# Tuning a minibinder against a Sistotremastrum DRBM domain-containing protein

The target was a DRBM domain-containing protein from Sistotremastrum.

Target sequence, possibly a single domain: MDRLKTAIKEYTFSTSRNYLDQVNELAQQKQIDLTWGESRNGPNHDVVWQAWPIVAGKAYPDYNRAGKNIQEAKRNSAQEMISIQGTETK

Starting minibinder, 92 residues: SNLLKKELKKKQKEQIEQAEEIGEDLMQEALKFLNKLPSQAKQILRKQIQEELSKYYQEVEKQVEQEKVDLEKEKKEIEKKINSLIEKAKAQ

Folding the sequences together gives this model.
């Protein structure tokens, strides 16, 4: 996780692009193995999705965030990773 | 005692973080090789390596927890010995 945290801290994120896409691209550029854990909870009519980062096979549930669908959950998780690093988006 | 517990937790956290760093280093080296493979083969091997690393992290976490249990047992034994020495001194 430390290499990804450093990369996020040093990177200037664009507010005009999806932060999830930017985090995935940054990890790829830095040769960091980043994938996303996924969980689907609740009844079919009220489903809550959860997502969290997985770095080199290690899950980091501190960044677990929920969403109405899996893409929203991943975006919220990625935003939390950016926010915790103290990185400003501007 | 509270200070000792705090230092023990710090050591255990460092052991887990060290295992994570080893796993990230191993995966980073593996990616150099995997990136030369066809996409389907890369994805299969990447997933297999991720699963083996996950097992490694779980094993380290189990070892750290077992060390915590063992240290608590050792603490209780030392406390018992110290109390015995004190009772001996009171009898003299």
């Amino acid at each position: 996780m430390d290499r990804l945290k450093t990369a996020i801290k040093e990177y200037t994120f664009s507010t005009s692009r999806n932060y999830l896409d930017q985090v995935n691209e940054l990890a790829q550029q830095k040769q960091i193995d980043l994938t996303w854990g996924e969980s689907r909870n609740g009844p079919n009519h009220d489903v809550v999705w959860q997502a969290w980062p997985i770095v080199a096979g290690k899950a980091y549930p501190d960044y677990n965030r929920a969403g109405k669908n899996i893409q929203e959950a991943k975006r919220n998780s990625a935003q939390e990773m950016i926010s915790i690093q103290g990185t400003e988006t501007k | 005692s509270n200070l000792l517990k705090k230092e023990l937790k710090k050591k255990q956290k460092e052991q887990i973080e060290q295992a994570e760093e080893i796993g990230e280093d191993l995966m980073q080296e593996a990616l150099k090789f995997l990136n030369k493979l066809p996409s389907q083969a890369k994805q299969i091997l990447r997933k297999q390596i991720q699963e083996e690393l996950s097992k490694y992290y779980q094993e380290v976490e189990k070892q750290v927890e077992q060390e915590k249990v063992d240290l608590e047992k050792e603490k209780k034994e030392i406390e018992k010995k110290i109390n015995s020495l004190i009772e001996k001194a009171k009898a003299q």

Every structure and every effect on binding described here was computed, not measured.

## Helix 1 beside the target's Arg3

Design 1 made Q28M in the starting binder, replacing a glutamine that hydrogen-bonded to the target's Arg3. Predicted affinity was retained, and the starting sequence remained the template, the best design so far and the base for further mutations. Met28 only grazed the target's Arg3, Lys30 and Gln31, suggesting that the hydrogen bond was dispensable.

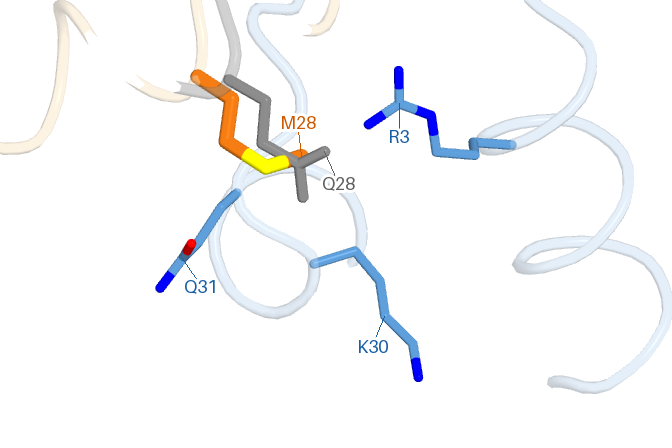
Q28M, with the old side chain in gray, the new one in orange, and the target's Arg3, Lys30 and Gln31 in blue. The close-ups each come from a single predicted structure, whose polar contacts are dashed; a bond that most other predictions lack is treated as absent in the text.

Design 2 paired Q28M with E67N, at a binder loop position with no steady target contact. According to the model, the pair greatly enhanced binding, and this became the template. Met28 brushed the target's Arg3 and Gln31, while Asn67 made no lasting contact. Since Q28M alone had been neutral, the gain seems to have needed E67N, by itself or in combination, but the contacts do not explain it.

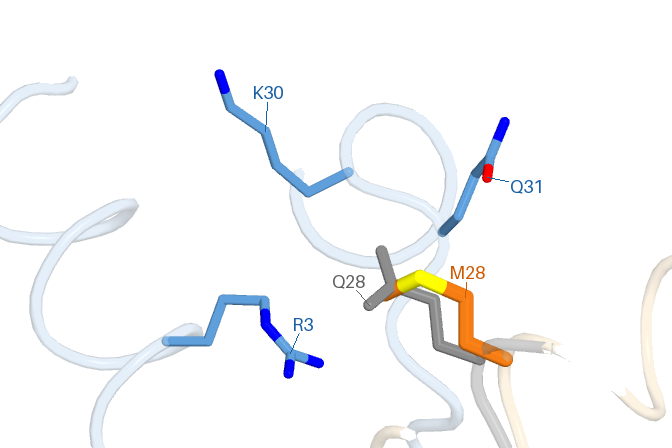
Q28M in design 2, beside the target's Arg3, Lys30 and Gln31.

## Around the target's Ala56 loop

Design 3 combined M27A and Y57F. The binder's Met27 had rested against the target's Asp33 and Ala56. Tyr57, on binder helix 2, had hydrogen-bonded to the target's Ala56 backbone and lain against its Gly57 and Lys58. Predicted binding was far worse than the template's, and the binder could not be placed reliably. Alanine gives up most of methionine's bulk, and phenylalanine lacks tyrosine's hydroxyl, so either loss could have been responsible.

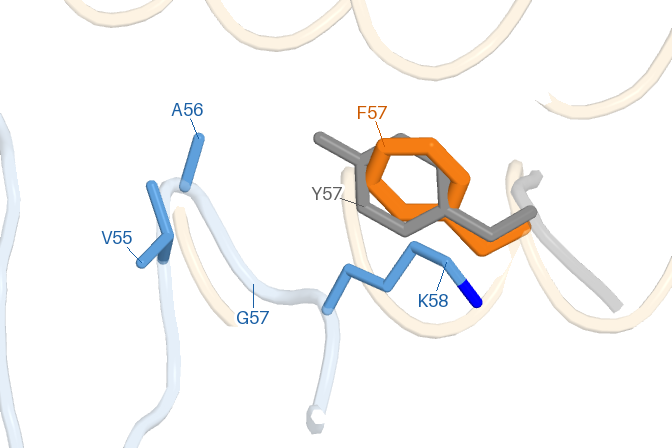
Y57F with the target's Val55, Ala56, Gly57 and Lys58.

Design 4 made E20R and S54Q. The binder's Glu20 had nestled against the target's Lys58 and Tyr60, with a salt bridge to the first and a hydrogen bond to the second, while Ser54 had skimmed the target's Gly57. This binder was expected to grip more loosely than the template. Gln54 kept the same faint contact, but Arg20 set a positive charge against Lys58. Repulsion is the likelier cause, although the mutations were not tested separately.

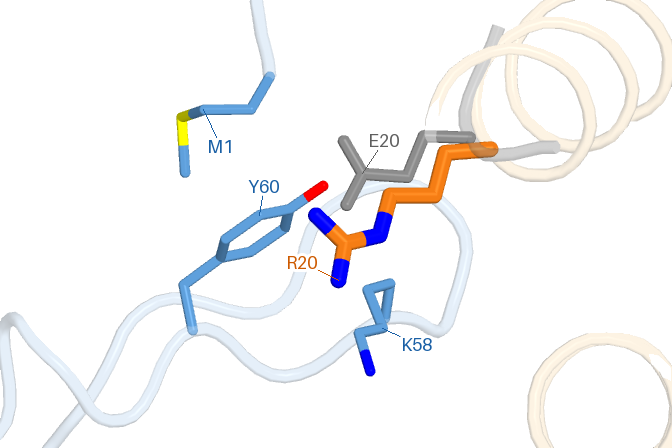
E20R with the target's Met1, Lys58 and Tyr60.

Design 5 introduced L53Y and Y57V on helix 2, where Leu53 had leaned on the target's Ala56 and Tyr57 had bonded to its backbone. The computed verdict was much weaker binding, with no dependable arrangement of the complex. Valine cannot reproduce tyrosine's reach or hydrogen bond, and a ring at position 53 may have crowded the target's loop.

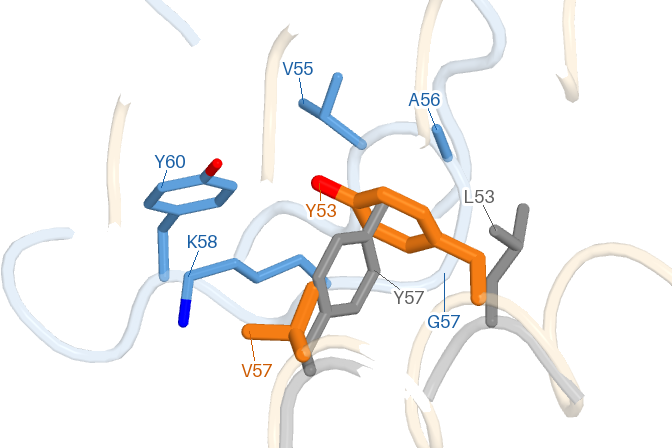
Y57V and L53Y laid onto the earlier design's pose, with the target's Val55 through Lys58 and Tyr60.

Design 6 carried E24Q and L53F. Like Leu53, the binder's Glu24 had touched the target's Ala56. It had also contacted Val55, hydrogen-bonded to the Met1 backbone and formed a salt bridge with Arg3. Predicted affinity fell far below the template's. Gln24 merely rested against Arg3, Phe53 hardly reached Ala56 and Gly57, and the binder's Glu20 lost its packing against Tyr60. Removing the charge may have unravelled the network around position 24, though the larger Phe53 could have contributed.

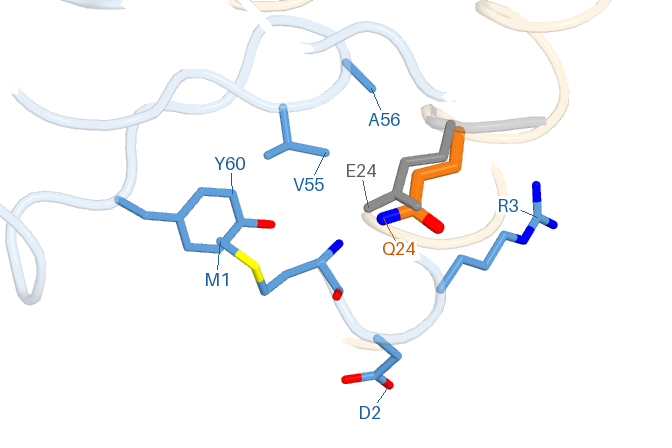
E24Q with the target's Met1, Asp2, Arg3, Val55, Ala56 and Tyr60.

## The helix 1 contact face and positions beyond it

Design 7 made L71I on helix 3, where the leucine had no regular contact with the target. The model indicated little or no effect on binding, so the template stayed. Ile71 was equally uninvolved, as might be expected of a conservative swap outside the interface.

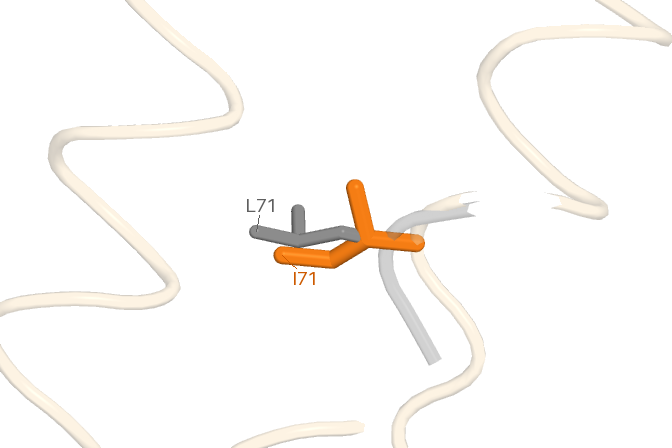
L71I, with no target residue close enough to be drawn.

Design 8 combined G23V and M28Y. The binder's Gly23 had just reached the target's Ala56, and Met28 had lightly touched its Arg3 and Gln31. Modelled binding was much poorer than the template's, and no convincing complex emerged. Both mutations added bulk. Glycine may leave room for the target's loop to approach helix 1, but the tyrosine could also have interfered.

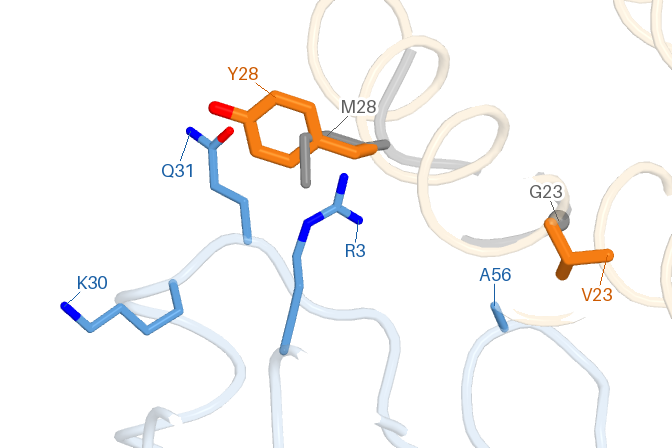
M28Y and G23V with the target's Arg3, Lys30, Gln31 and Ala56.

Design 9 put K6E together with L71I, at two binder positions without steady target contacts. It was predicted to hold the target about as tightly as the template and was not kept. Neither new residue engaged the target, which probably explains why even a charge reversal was tolerated. The binder's Glu20 lost its packing against the target's Tyr60 at no evident cost.

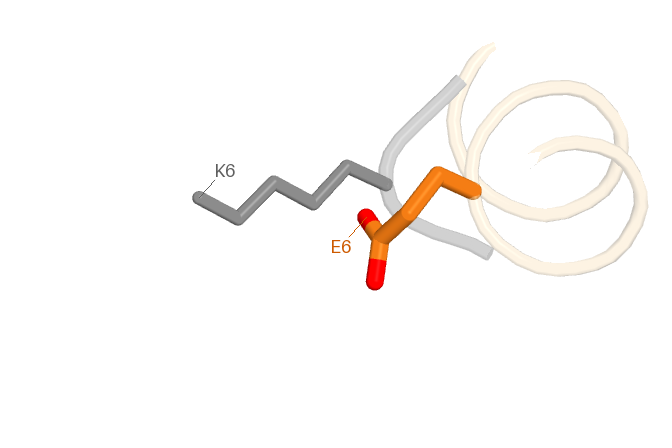
K6E, with no target residue near enough to appear.

Design 10 made E24Y and E61W, replacing the binder glutamates that formed salt bridges with the target's Arg3 and Lys58, respectively. The predicted result was a large loss of binding, with the binder's placement left uncertain. Trading two acids for bulky aromatics plausibly spoiled both charge pairing and fit, in unknown proportions.

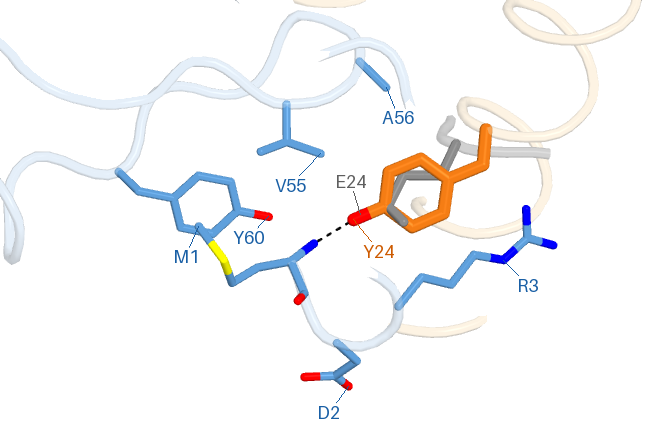
E24Y with the target's Met1, Asp2, Arg3, Val55, Ala56 and Tyr60.

Design 11 used M28S to shorten the methionine that brushed the target's Arg3 and Gln31. Computed affinity held level, and the template kept Met28. Ser28 hydrogen-bonded to the Gln31 backbone. With methionine first matching glutamine and now matched by serine, this position seemed to contribute little.

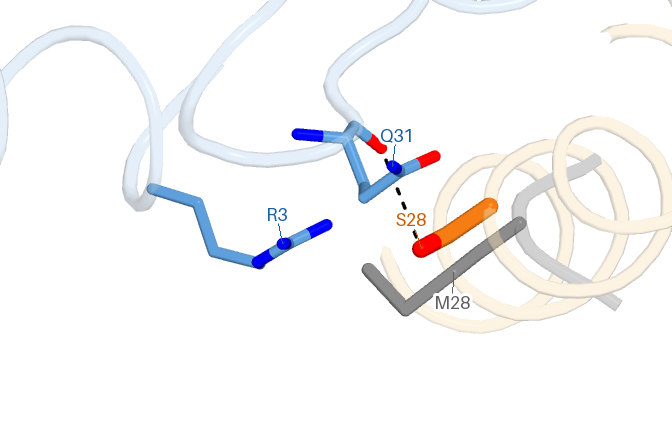
M28S with the target's Arg3 and Gln31.

Design 12 joined E20L with Y57N. The binder's Glu20 had bonded to the target's Lys58 and Tyr60, and Tyr57 to its Ala56 backbone. By the model's account, binding was sharply diminished, and no trustworthy pose was found. Leucine cannot make glutamate's polar bonds, and asparagine is much shorter than tyrosine, so either or both holds on the loop may have failed.

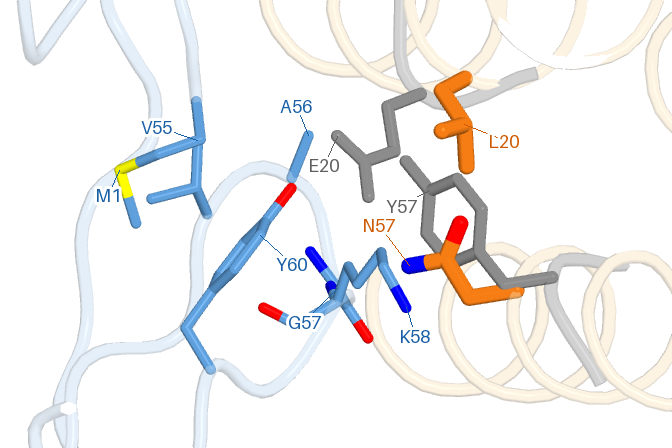
Y57N and E20L laid onto the earlier design's pose, with target residues including Ala56, Gly57, Lys58 and Tyr60.

Design 13 made G23K and D25Q. The binder's Gly23 had sat just within reach of the target's Ala56, and Asp25 had formed a salt bridge with its Arg3. Expected binding was far below the template's, with no well-defined docking. Crowding at position 23 would fit design 8 too, but the lost salt bridge is another candidate.

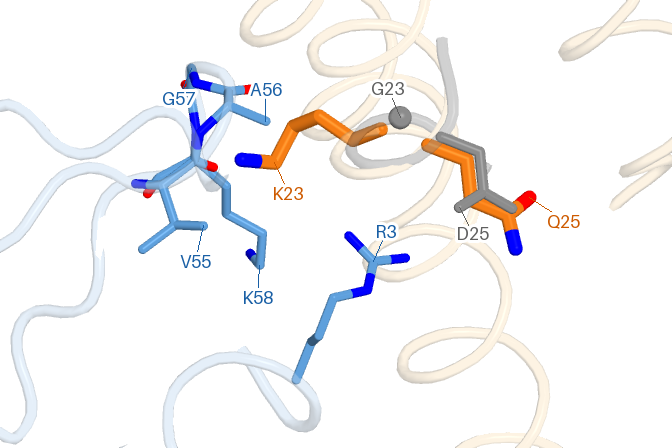
G23K and D25Q laid onto the earlier design's pose, with the target's Arg3 and Val55 through Lys58.

## Near the target's Asp33

Design 14 tried L31M, where the binder's leucine had made glancing contact with the target's Gln31. The computed verdict was steady binding, leaving the template unchanged. Met31 grazed the target's Asp33 instead, apparently exchanging one marginal contact for another.

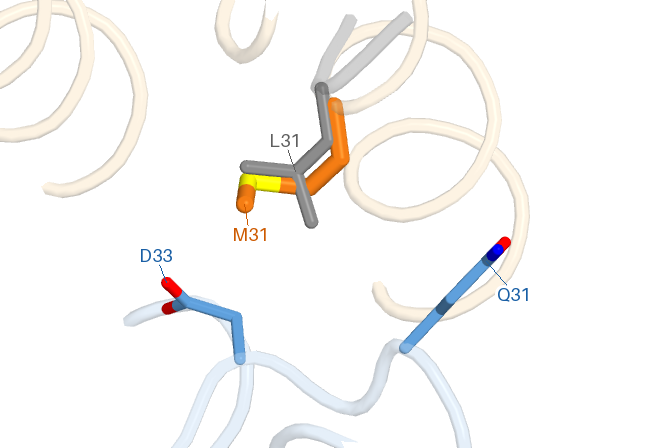
L31M with the target's Gln31 and Asp33.

Design 15 made R46H on helix 2, replacing an arginine that formed a salt bridge with the target's Asp33. Predicted affinity improved, and this became the template. His46 lay against Asp33 and hydrogen-bonded to it. The binder's Gln50 switched its hydrogen bond from Asp33 to the target's Thr35, while Leu53 lost its packing against the target's Ala56. The compact ring may have fitted this surface better, enough to outweigh the lost contacts.

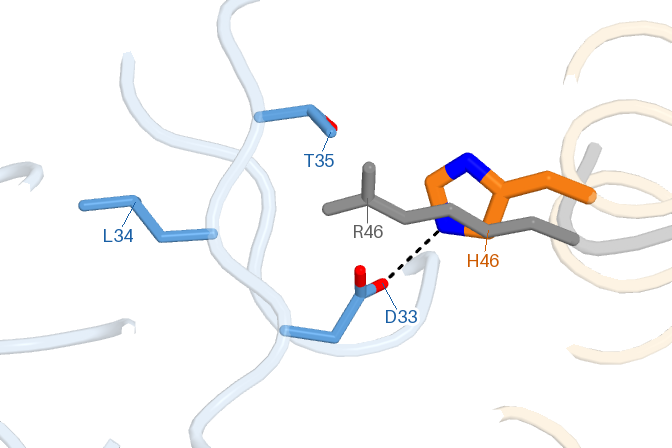
R46H with the target's Asp33, Leu34 and Thr35.

## The target's N-terminus

Design 16 made E24M alone, replacing the binder glutamate that linked the target's Met1 and Arg3 with its Val55 and Ala56. The binder was predicted to grip far more loosely than the template and could not be positioned with confidence. Methionine offers hydrophobic packing but no carboxylate. Together with the glutamine and tyrosine variants, this suggests that the acidic group mattered here.

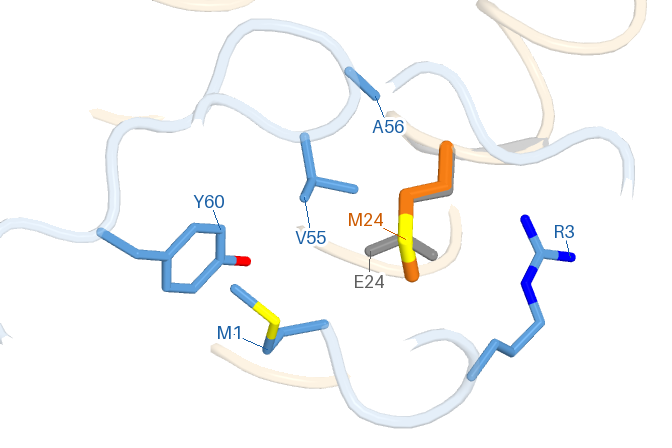
E24M laid onto the earlier design's pose, with the target's Met1, Arg3, Val55, Ala56 and Tyr60.

Design 17 made E17N, removing a binder negative charge that sat near the target's likewise negative Asp2. The model suggested essentially unchanged binding, and the mutation was not kept. Asn17 scarcely contacted Asp2. Any repulsion there had probably been too weak to matter.

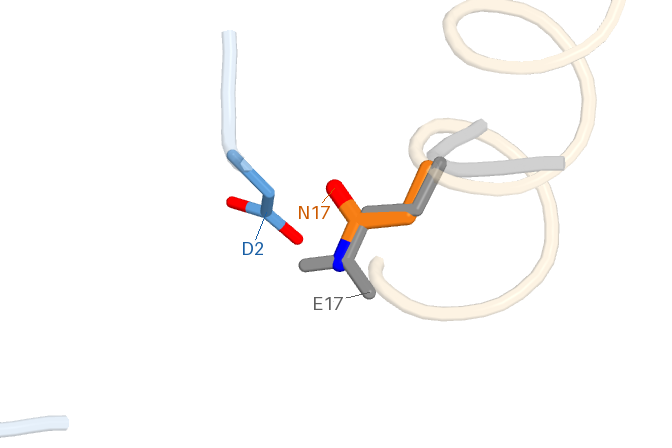
E17N with the target's Asp2.

## The whole interface

The best overall was design 15, carrying Q28M, R46H and E67N. Its interface was confidently modelled, and its predicted binding was far better than the starting binder's.

Final sequence: SNLLKKELKKKQKEQIEQAEEIGEDLMMEALKFLNKLPSQAKQILHKQIQEELSKYYQEVEKQVEQNKVDLEKEKKEIEKKINSLIEKAKAQ

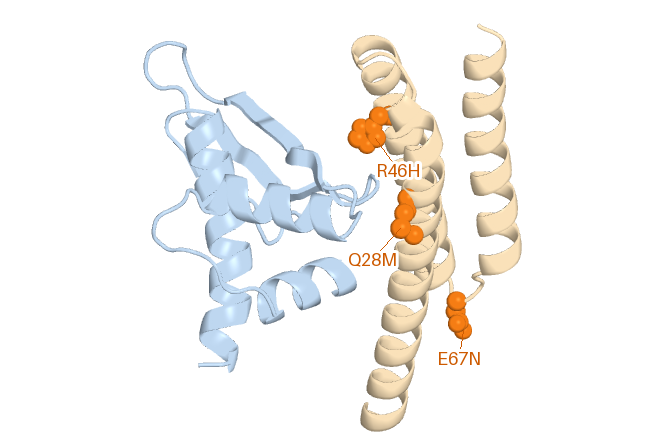
The final complex, with the target in pale blue, the binder in pale orange and the side chains that differ from the start as orange spheres.

## What this target wants from a binder

The predictions favored acidic side chains facing the target's Arg3 and Lys58, with the binder's Glu24 and Asp25 serving the first and Glu20 and Glu61 the second. The evidence was cleanest for Glu24, since the others were changed only in pairs.

At the target's Ala56 loop, they favored keeping the binder's Tyr57 for its ring and hydroxyl, Met27 for hydrophobic packing, and the unobtrusive Gly23, all likewise inferred from paired mutations. Beside the target's Asp33, histidine was preferred to arginine at binder position 46, with Gln50 bonding to the target's Thr35. Asn67 in the binder's loop was worth keeping despite its unexplained role.

Binder positions 6, 17, 31 and 71 tolerated the changes tried, and position 28 accepted glutamine, methionine or serine. The predictions argued against removing the interface's salt-bridging acids, placing a positive charge beside the target's Lys58, replacing the binder's Tyr57 and, more tentatively, adding bulk at binder positions 23 and 53 or a ring at 28.